# Nanobody replacements against prefoldin subunit 5

The target is prefoldin subunit 5 from Fungi incertae sedis.

Target sequence: MSQPQTVNLADLDLPSLQQVKQQLDEELSHLTQSYGKLKGAQARFADCAESVESIKGEKAEDKTILVPLTSSLYVPGKLSDVEKVIVDVGTGYFIEKSLTDATKFYTDKENFVKQNLDKLQETINGKQSSLRAIINVMQDRIQQQQQQQQQSAKK

Starting nanobody, numbered sequentially along the chain: EVQLVESGGGLVQPGGSLTLSCAASGFTSSIIKYAWYRQAPGKKRELVAGIFRNGNTEYADSVKGRFTISRDNAKNSVYLQMNSLRAEDTAVYYCAALVLGPDPNLLVRYWGQGTLVTVSS

The predicted pose of the binder on its target:
């Protein structure tokens, strides 16, 4: 037999169903954690894009801003060049970009993360459906065993 | 492409030992269970041993205490250590993998091509 075989969940015994369920629970927990981390990254890129866009829509020259020296000490400052920003592109490497290019950079990053989130959600949905199917089979099996015990007790 | 490749079969004397290996590749879904089955000439294929991802195992009564199944999830491999071999252990041994199917109510079992084990004087 070299061809794949279909195996019905109802044909597994309860101990085997429990082991399949345990594996799905563990996989869903890891996938949900990964989803949360990616969702946080998406939000950070969106916030960066929004911050760059806010500079475009305001008279940012001469506006006083607070520049942090530490987490609890600030000094006043002014923006002197509102046409460009310096972007951290990772690993300590910084690049000067126009406001338009910076907006595109962060929007592209957000969209890339969104594509990965969508794929991850599809995987999570599929495994949740399998988990529901396994639980239903387990419940049916337990109900059948309870009916058999009740009939035996009436004898 | 899904593939299970067995190795390690051969000729061995009664009381001897062999280690079978199976390498899995091309699976896009997590493998729930690896198993070894065997089929002697003229007989139905029977379960020999199985192992779930969490390490829980099952064995046919005829091989308990003599055979040990193990898996290496990092290498996507499963092994069968066969000790105290008997003539009745002669068969083609097949690796199998059980995965979730596209239908949420179904699983799919994939098979390798088999490796021959002959126990003879």
């Amino acid at each position: 037999m070299s061809q794949p075989q279909t195996v019905n969940l109802a044909d597994l015994d309860l101990p085997s169903l429990q082991q399949v369920k345990q594996q799905l629970d563990e996989e869903l927990s890891h996938l949900t954690q990964s989803y949360g981390k990616l969702k946080g990254a998406q939000a950070r890129f969106a916030d960066c894009a929004e911050s760059v866009e806010s500079i475009k829509g305001e008279k940012a020259e001469d506006k006083t801003i607070l520049v942090p020296l530490t987490s609890s000490l600030y000094v006043p400052g002014k923006l002197s060049d509102v046409e460009k920003v310096i972007v951290d592109v990772g690993t300590g490497y910084f690049i000067e970009k126009s406001l338009t290019d910076a907006t595109k950079f962060y929007t592209d990053k957000e969209n890339f993360v969104k594509q990965n989130l969508d794929k991850l959600q599809e995987t999570i949905n599929g495994k949740q459906s399998s988990l529901r199917a396994i639980i239903n089979v387990m419940q049916d099996r337990i109900q059948q065993q309870q009916q058999q015990q009740q009939q035996s007790a009436k004898k | 492409e899904v593939q299970l490749v067995e190795s390690g079969g051969g000729l061995v004397q009664p009381g001897g030992s062999l280690t079978l290996s199976c390498a899995a590749s091309g699976f896009t879904s997590s493998i729930i269970k690896y198993a070894w089955y065997r089929q002697a000439p003229g007989k139905k294929r029977e379960l020999v041993a199985g192992i779930f991802r969490n390490g829980n195992t099952e064995y046919a009564d005829s091989v308990k205490g003599r055979f040990t199944i193990s898996r290496d999830n990092a290498k996507n491999s499963v092994y069968l250590q066969m000790n105290s071999l008997r003539a009745e252990d002669t068969a083609v041994y097949y690796c199998a993998a059980l995965v979730l199917g596209p239908d949420p109510n179904l699983l799919v079992r994939y098979w390798g091509q088999g490796t021959l084990v002959t126990v003879s004087s």

Every structure and binding outcome described here is computed rather than measured.

## S30K+P104S

In the starting nanobody, S30 of CDR1 hydrogen-bonds to target E27, and P104 of CDR3 rests against target S129. With S30K+P104S, predicted binding is essentially unchanged, and the starting design remains the current lead.

K30 forms a salt bridge with target E27 but also lies near target K127, so attraction and repulsion may offset each other. S104 makes a backbone hydrogen bond to target S130, while the backbone bond between binder N105 and target L9 is lost.

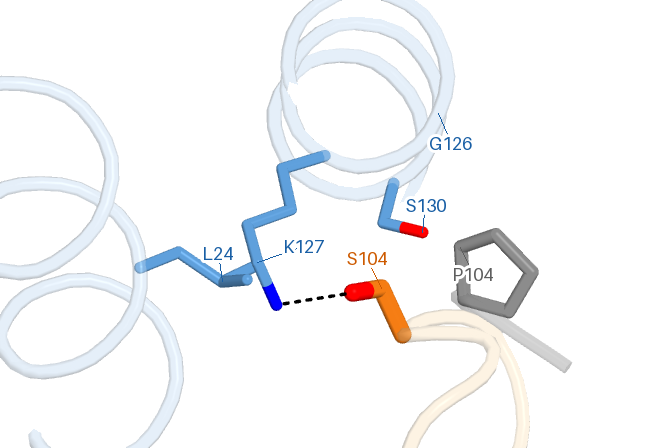
P104S near target L24, G126, K127 and S130, with the old binder overlaid on the new pose, the old side chain gray, the new one orange and target residues blue. In every panel, a dashed line is a polar contact in that particular model; the text counts only contacts that most of the models share.

## S30H+N54S+N105F

This mutant replaces S30, the partner of target E27; N54 of CDR2, which grazes target Q19 and Q22; and N105, whose backbone pairs with target L9. It is predicted to bind worse and is set aside.

S54 gains a hydrogen bond to target Q19 and F105 meets target A133, but H30 only brushes target Q23 and E27, and the bond to L9 disappears. The lost hydrogen bonds may outweigh the gains, although no replacement is isolated.

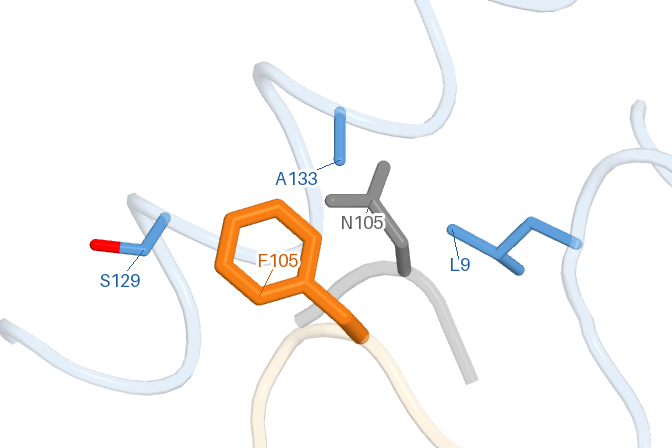
Binder N105F with target L9, S129 and A133.

## S30N+L106T

The hydrogen-bonding S30 is replaced again, together with L106 of CDR3, which lies against target T6 and N8. The mutant is predicted to bind better and becomes the current lead.

The contacts do not explain the gain: N30 scarcely reaches target Q23 and E27, and T106 retains only T6. One possibility is that threonine, which is polar and favors extended backbones, suits a position beside the polar side chains of the target's N-terminal strand.

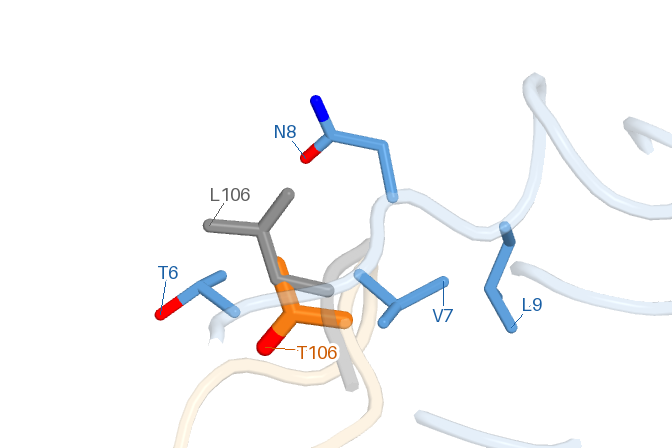
Binder L106T beside target T6, V7, N8 and L9.

## F52G+Y110F

F52 of CDR2 leans on target Q19, and Y110 of CDR3 contacts target P4. Predicted binding is far worse with F52G+Y110F, and neither replacement is kept.

No reliable pose emerges, so new contacts cannot be assigned. Glycine removes an entire ring and loosens the backbone, whereas Y110F removes only a hydroxyl. F52G is therefore the likelier cause, though it is not tested alone.

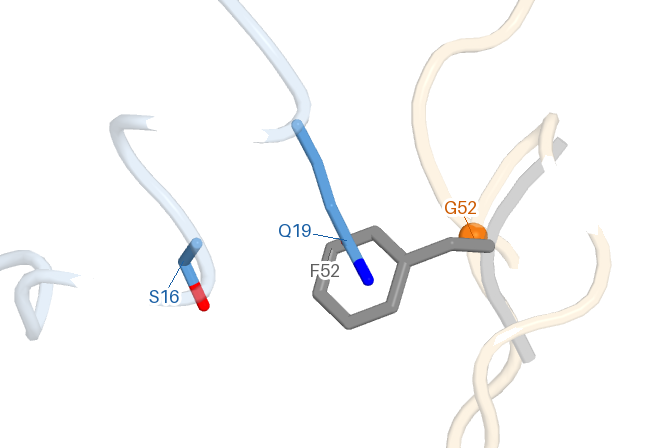
Binder F52G with target S16 and Q19.

## F52H+T106D

Here F52, against target Q19, becomes histidine, and T106, against target T6, becomes aspartate. This pair is predicted to bind worse, so the current lead stands.

The pose shifts, with H52 touching target P15, S16 and Q19 and D106 hardly reaching T6. Binder N105 loses its backbone bond to target L9, and binder E58 approaches the like-charged target D13. Aspartate may suit the strand poorly, or histidine may draw CDR2 out of place.

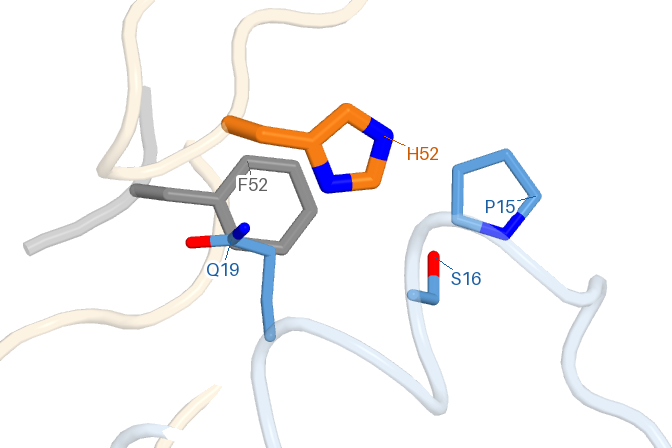
Binder F52H with target P15, S16 and Q19.

## L100F

L100 of CDR3 contacts L24 on a target helix. Phenylalanine at this position is predicted to bind better, and L100F joins the current lead.

The ring reaches target V20 as well as L24, probably covering this hydrophobic patch more fully than leucine can. Along the strand, binder L98 and T106 pick up contacts with target V7 and N8, respectively. As the only replacement, L100F accounts for the gain.

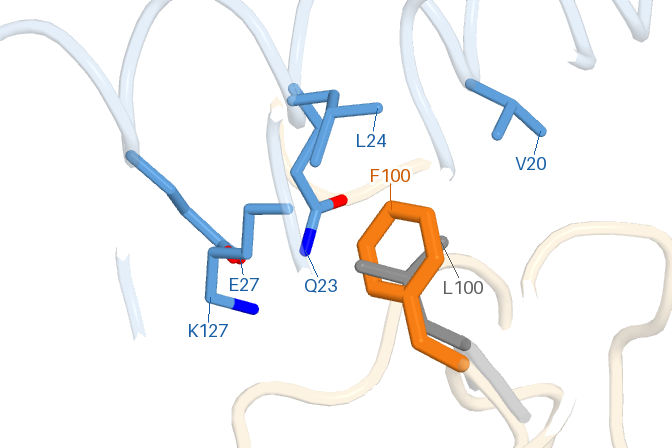
Binder L100F among target V20, Q23, L24, E27 and K127.

## N56V+G101S+N105Y

N56 of CDR2 touches target Q19, G101 of CDR3 has no persistent contact, and N105 pairs with the backbone of target L9. The triple mutant is predicted to bind better, and all three replacements are carried forward.

Y105 preserves the backbone bond, lies against target A133 and V137, and hydrogen-bonds to target N136. V56 still touches target Q19, and S101 only skims target S130. Tyrosine seems the likeliest contributor because it engages both the N-terminal strand and the C-terminal helix, but this mutant cannot apportion the credit.

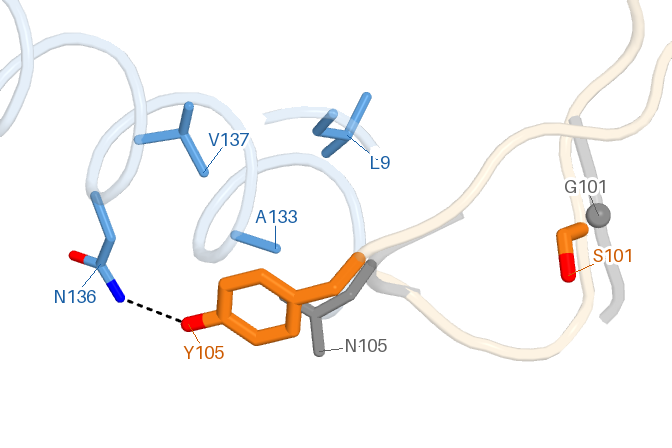
Binder N105Y and G101S with target L9, A133, N136 and V137.

## V56S+P104E+Y105F

In the current lead, V56 contacts target Q19, P104 contacts target S129 and S130, and Y105 spans target L9, A133, N136 and V137. The mutant replacing all three is predicted to bind worse and is dropped.

In a shifted pose, neither S56 nor E104 holds a lasting contact. F105 sits among target L9, S130, A133 and I134 but lacks the backbone bond. A new salt bridge from binder D103 to target K127 apparently does not compensate. Removing proline may loosen the loop, since the same backbone bond vanishes in S30K+P104S, albeit without a net penalty there.

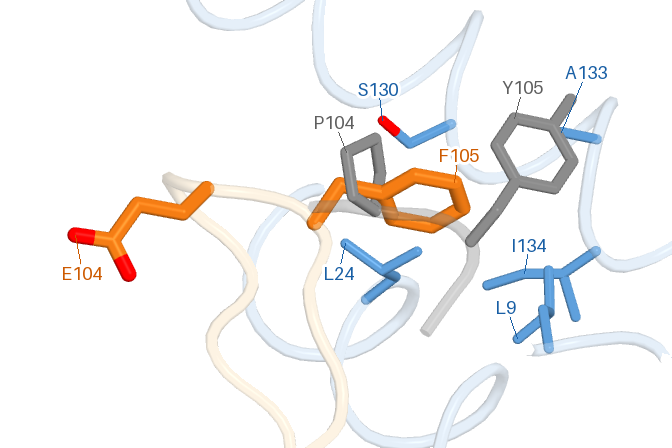
Binder Y105F and P104E near target L9, L24, S130, A133 and I134, with the old binder overlaid on the new pose.

## V56N

V56, which rests on target Q19, reverts to asparagine. Predicted binding stays about level, and the current lead keeps valine.

N56 makes the same contact, so the position seems indifferent to these similarly sized residues. The earlier gain thus more likely comes from N105Y, G101S or both.

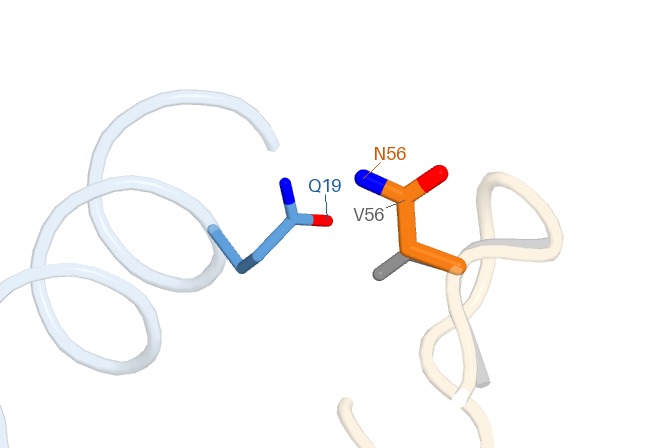
Binder V56N beside target Q19.

## F52W+V108I

F52 lies against target S16 and Q19, while V108 of CDR3 grazes target P4 and Q5. Enlarging both makes no appreciable difference to predicted binding, and neither replacement is adopted.

W52 retains the contacts and extends to target V20, while I108 remains peripheral. The helix surface appears to accept a larger ring without rewarding it.

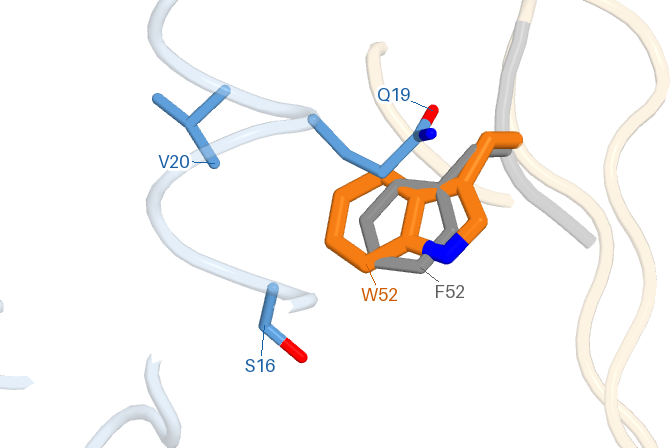
Binder F52W with target S16, Q19 and V20.

## Y105F

Y105 hydrogen-bonds to target N136, contacts A133 and V137, and pairs with the L9 backbone. Without its hydroxyl, the nanobody is predicted to bind about equally well, and tyrosine stays.

F105 keeps the bond to target L9 and the contact with A133, suggesting that the N136 and V137 interactions are dispensable. The setback in V56S+P104E+Y105F therefore points to the other replacements or to their combination with this one.

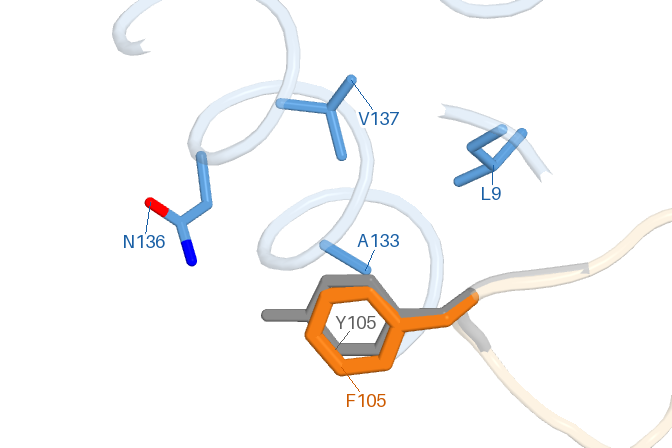
Binder Y105F with target L9, A133, N136 and V137.

## E58H

E58 of CDR2 has no consistent target contact. Histidine leaves predicted binding much the same and is not retained.

H58 likewise stays clear of the target, which probably explains why losing the charge matters little. Binder P104 loses its contact with target S130 at no evident cost.

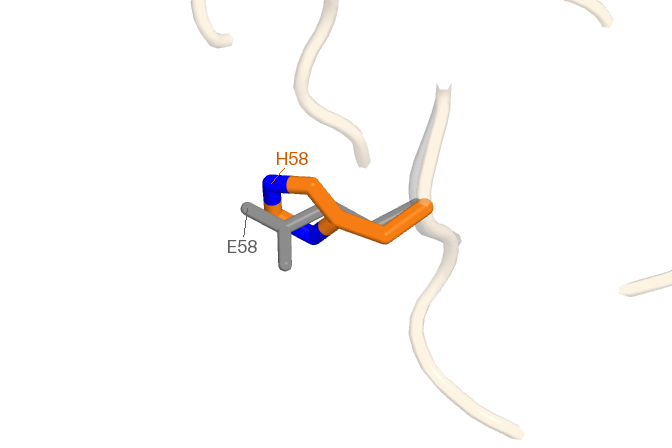
Binder E58H, with no target residue near enough to draw.

## N30S+V56N

N30 lightly touches target Q23 and E27, and V56 contacts target Q19. Restoring both starting residues gives comparable predicted binding, so the current lead is unchanged.

S30 hydrogen-bonds to target Q23 and E27, and N56 maintains the Q19 contact. The new bonds may gain little over bonds to water. The result also hints that L106T drives the gain from S30N+L106T, although the background now differs.

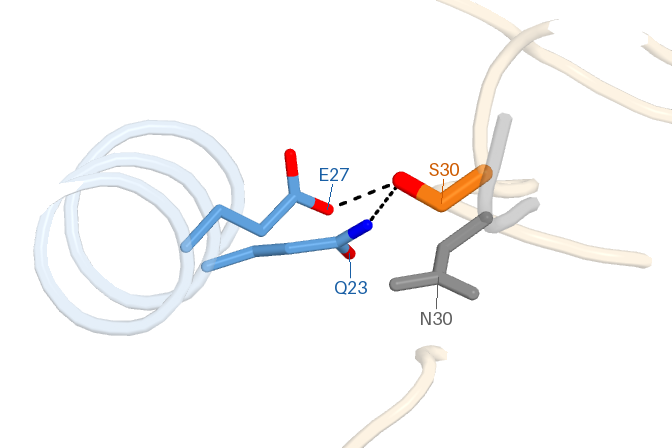
Binder N30S with target Q23 and E27.

## P104S+L107W

P104 contacts target S129 and S130, while L107 pairs with the backbone of target V7 and nestles against L9. This mutant is predicted to bind far worse and is discarded.

The complex cannot be modelled with confidence. Because P104S is tolerated alongside S30K in the starting design, suspicion falls on tryptophan, which may be too bulky to fit beside target L9 without disrupting the strand pairing.

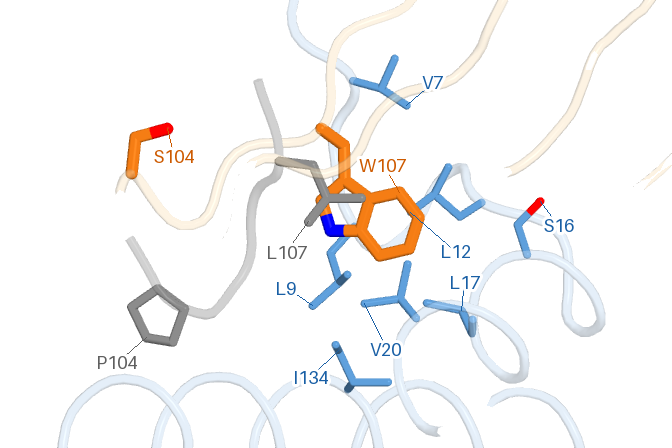
Binder L107W and P104S with target V7, L9, L12, S16, L17, V20 and I134.

## F52Y+F100L+Y105N

F52 contacts target S16 and Q19, F100 covers target V20 and L24, and Y105 links target L9 with A133, N136 and V137. Together, the replacements are predicted to make binding worse, and the current lead is retained.

Y52 keeps only target Q19, L100 only L24, and N105 only the backbone bond to L9. Binder R53 gains a salt bridge with target E27, but reduced hydrophobic coverage probably outweighs it. That fits the isolated benefit of L100F, while the shares of F52Y and Y105N remain unresolved.

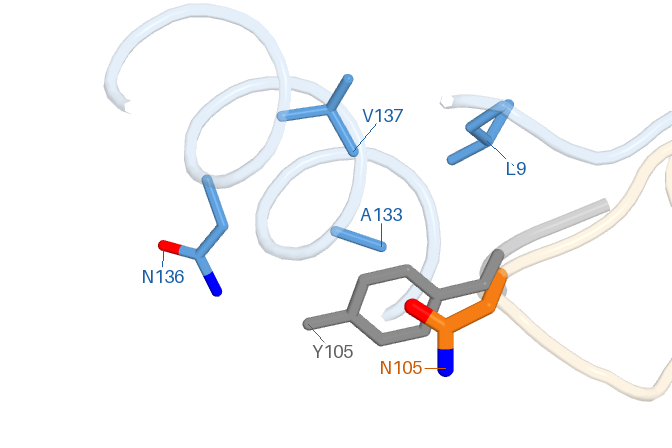
Binder Y105N with target L9, A133, N136 and V137.

## S30N+N56V+L100F+G101S+N105Y+L106T

The best design overall carries these six replacements. It is predicted to bind far better than the starting nanobody, with moderate confidence in the modelled interface.

Final sequence: EVQLVESGGGLVQPGGSLTLSCAASGFTSNIIKYAWYRQAPGKKRELVAGIFRNGVTEYADSVKGRFTISRDNAKNSVYLQMNSLRAEDTAVYYCAALVFSPDPYTLVRYWGQGTLVTVSS

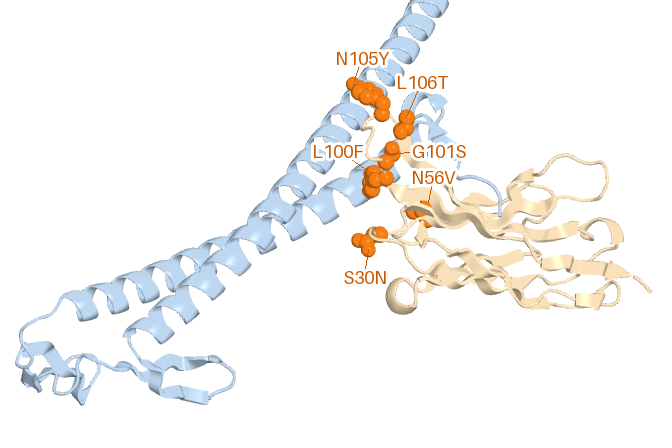
The whole final complex, with the target pale blue, the binder pale orange and side chains that differ from the start as orange spheres.

The predictions favor a CDR3 that pairs with the target's N-terminal strand, through backbone bonds from binder positions 105, 107 and 109 to target L9, V7 and Q5. Around this pairing, the clearest preference is for phenylalanine at binder 100, over target V20 and L24. Less direct evidence supports tyrosine or phenylalanine at 105 against target A133, with proline at 104, threonine at 106 and leucine at 107. In CDR2, phenylalanine or tryptophan at 52 suits target S16 and Q19.

Extra polar contacts from binder position 30 bring no evident predicted benefit, and position 56 accepts valine or asparagine. Although each is seen only in combination, the predictions argue against glycine at 52 and tryptophan at 107 most strongly, and also against histidine at 52 and acidic residues at 104 or 106, which accompany shifted poses that lose the backbone bond to target L9.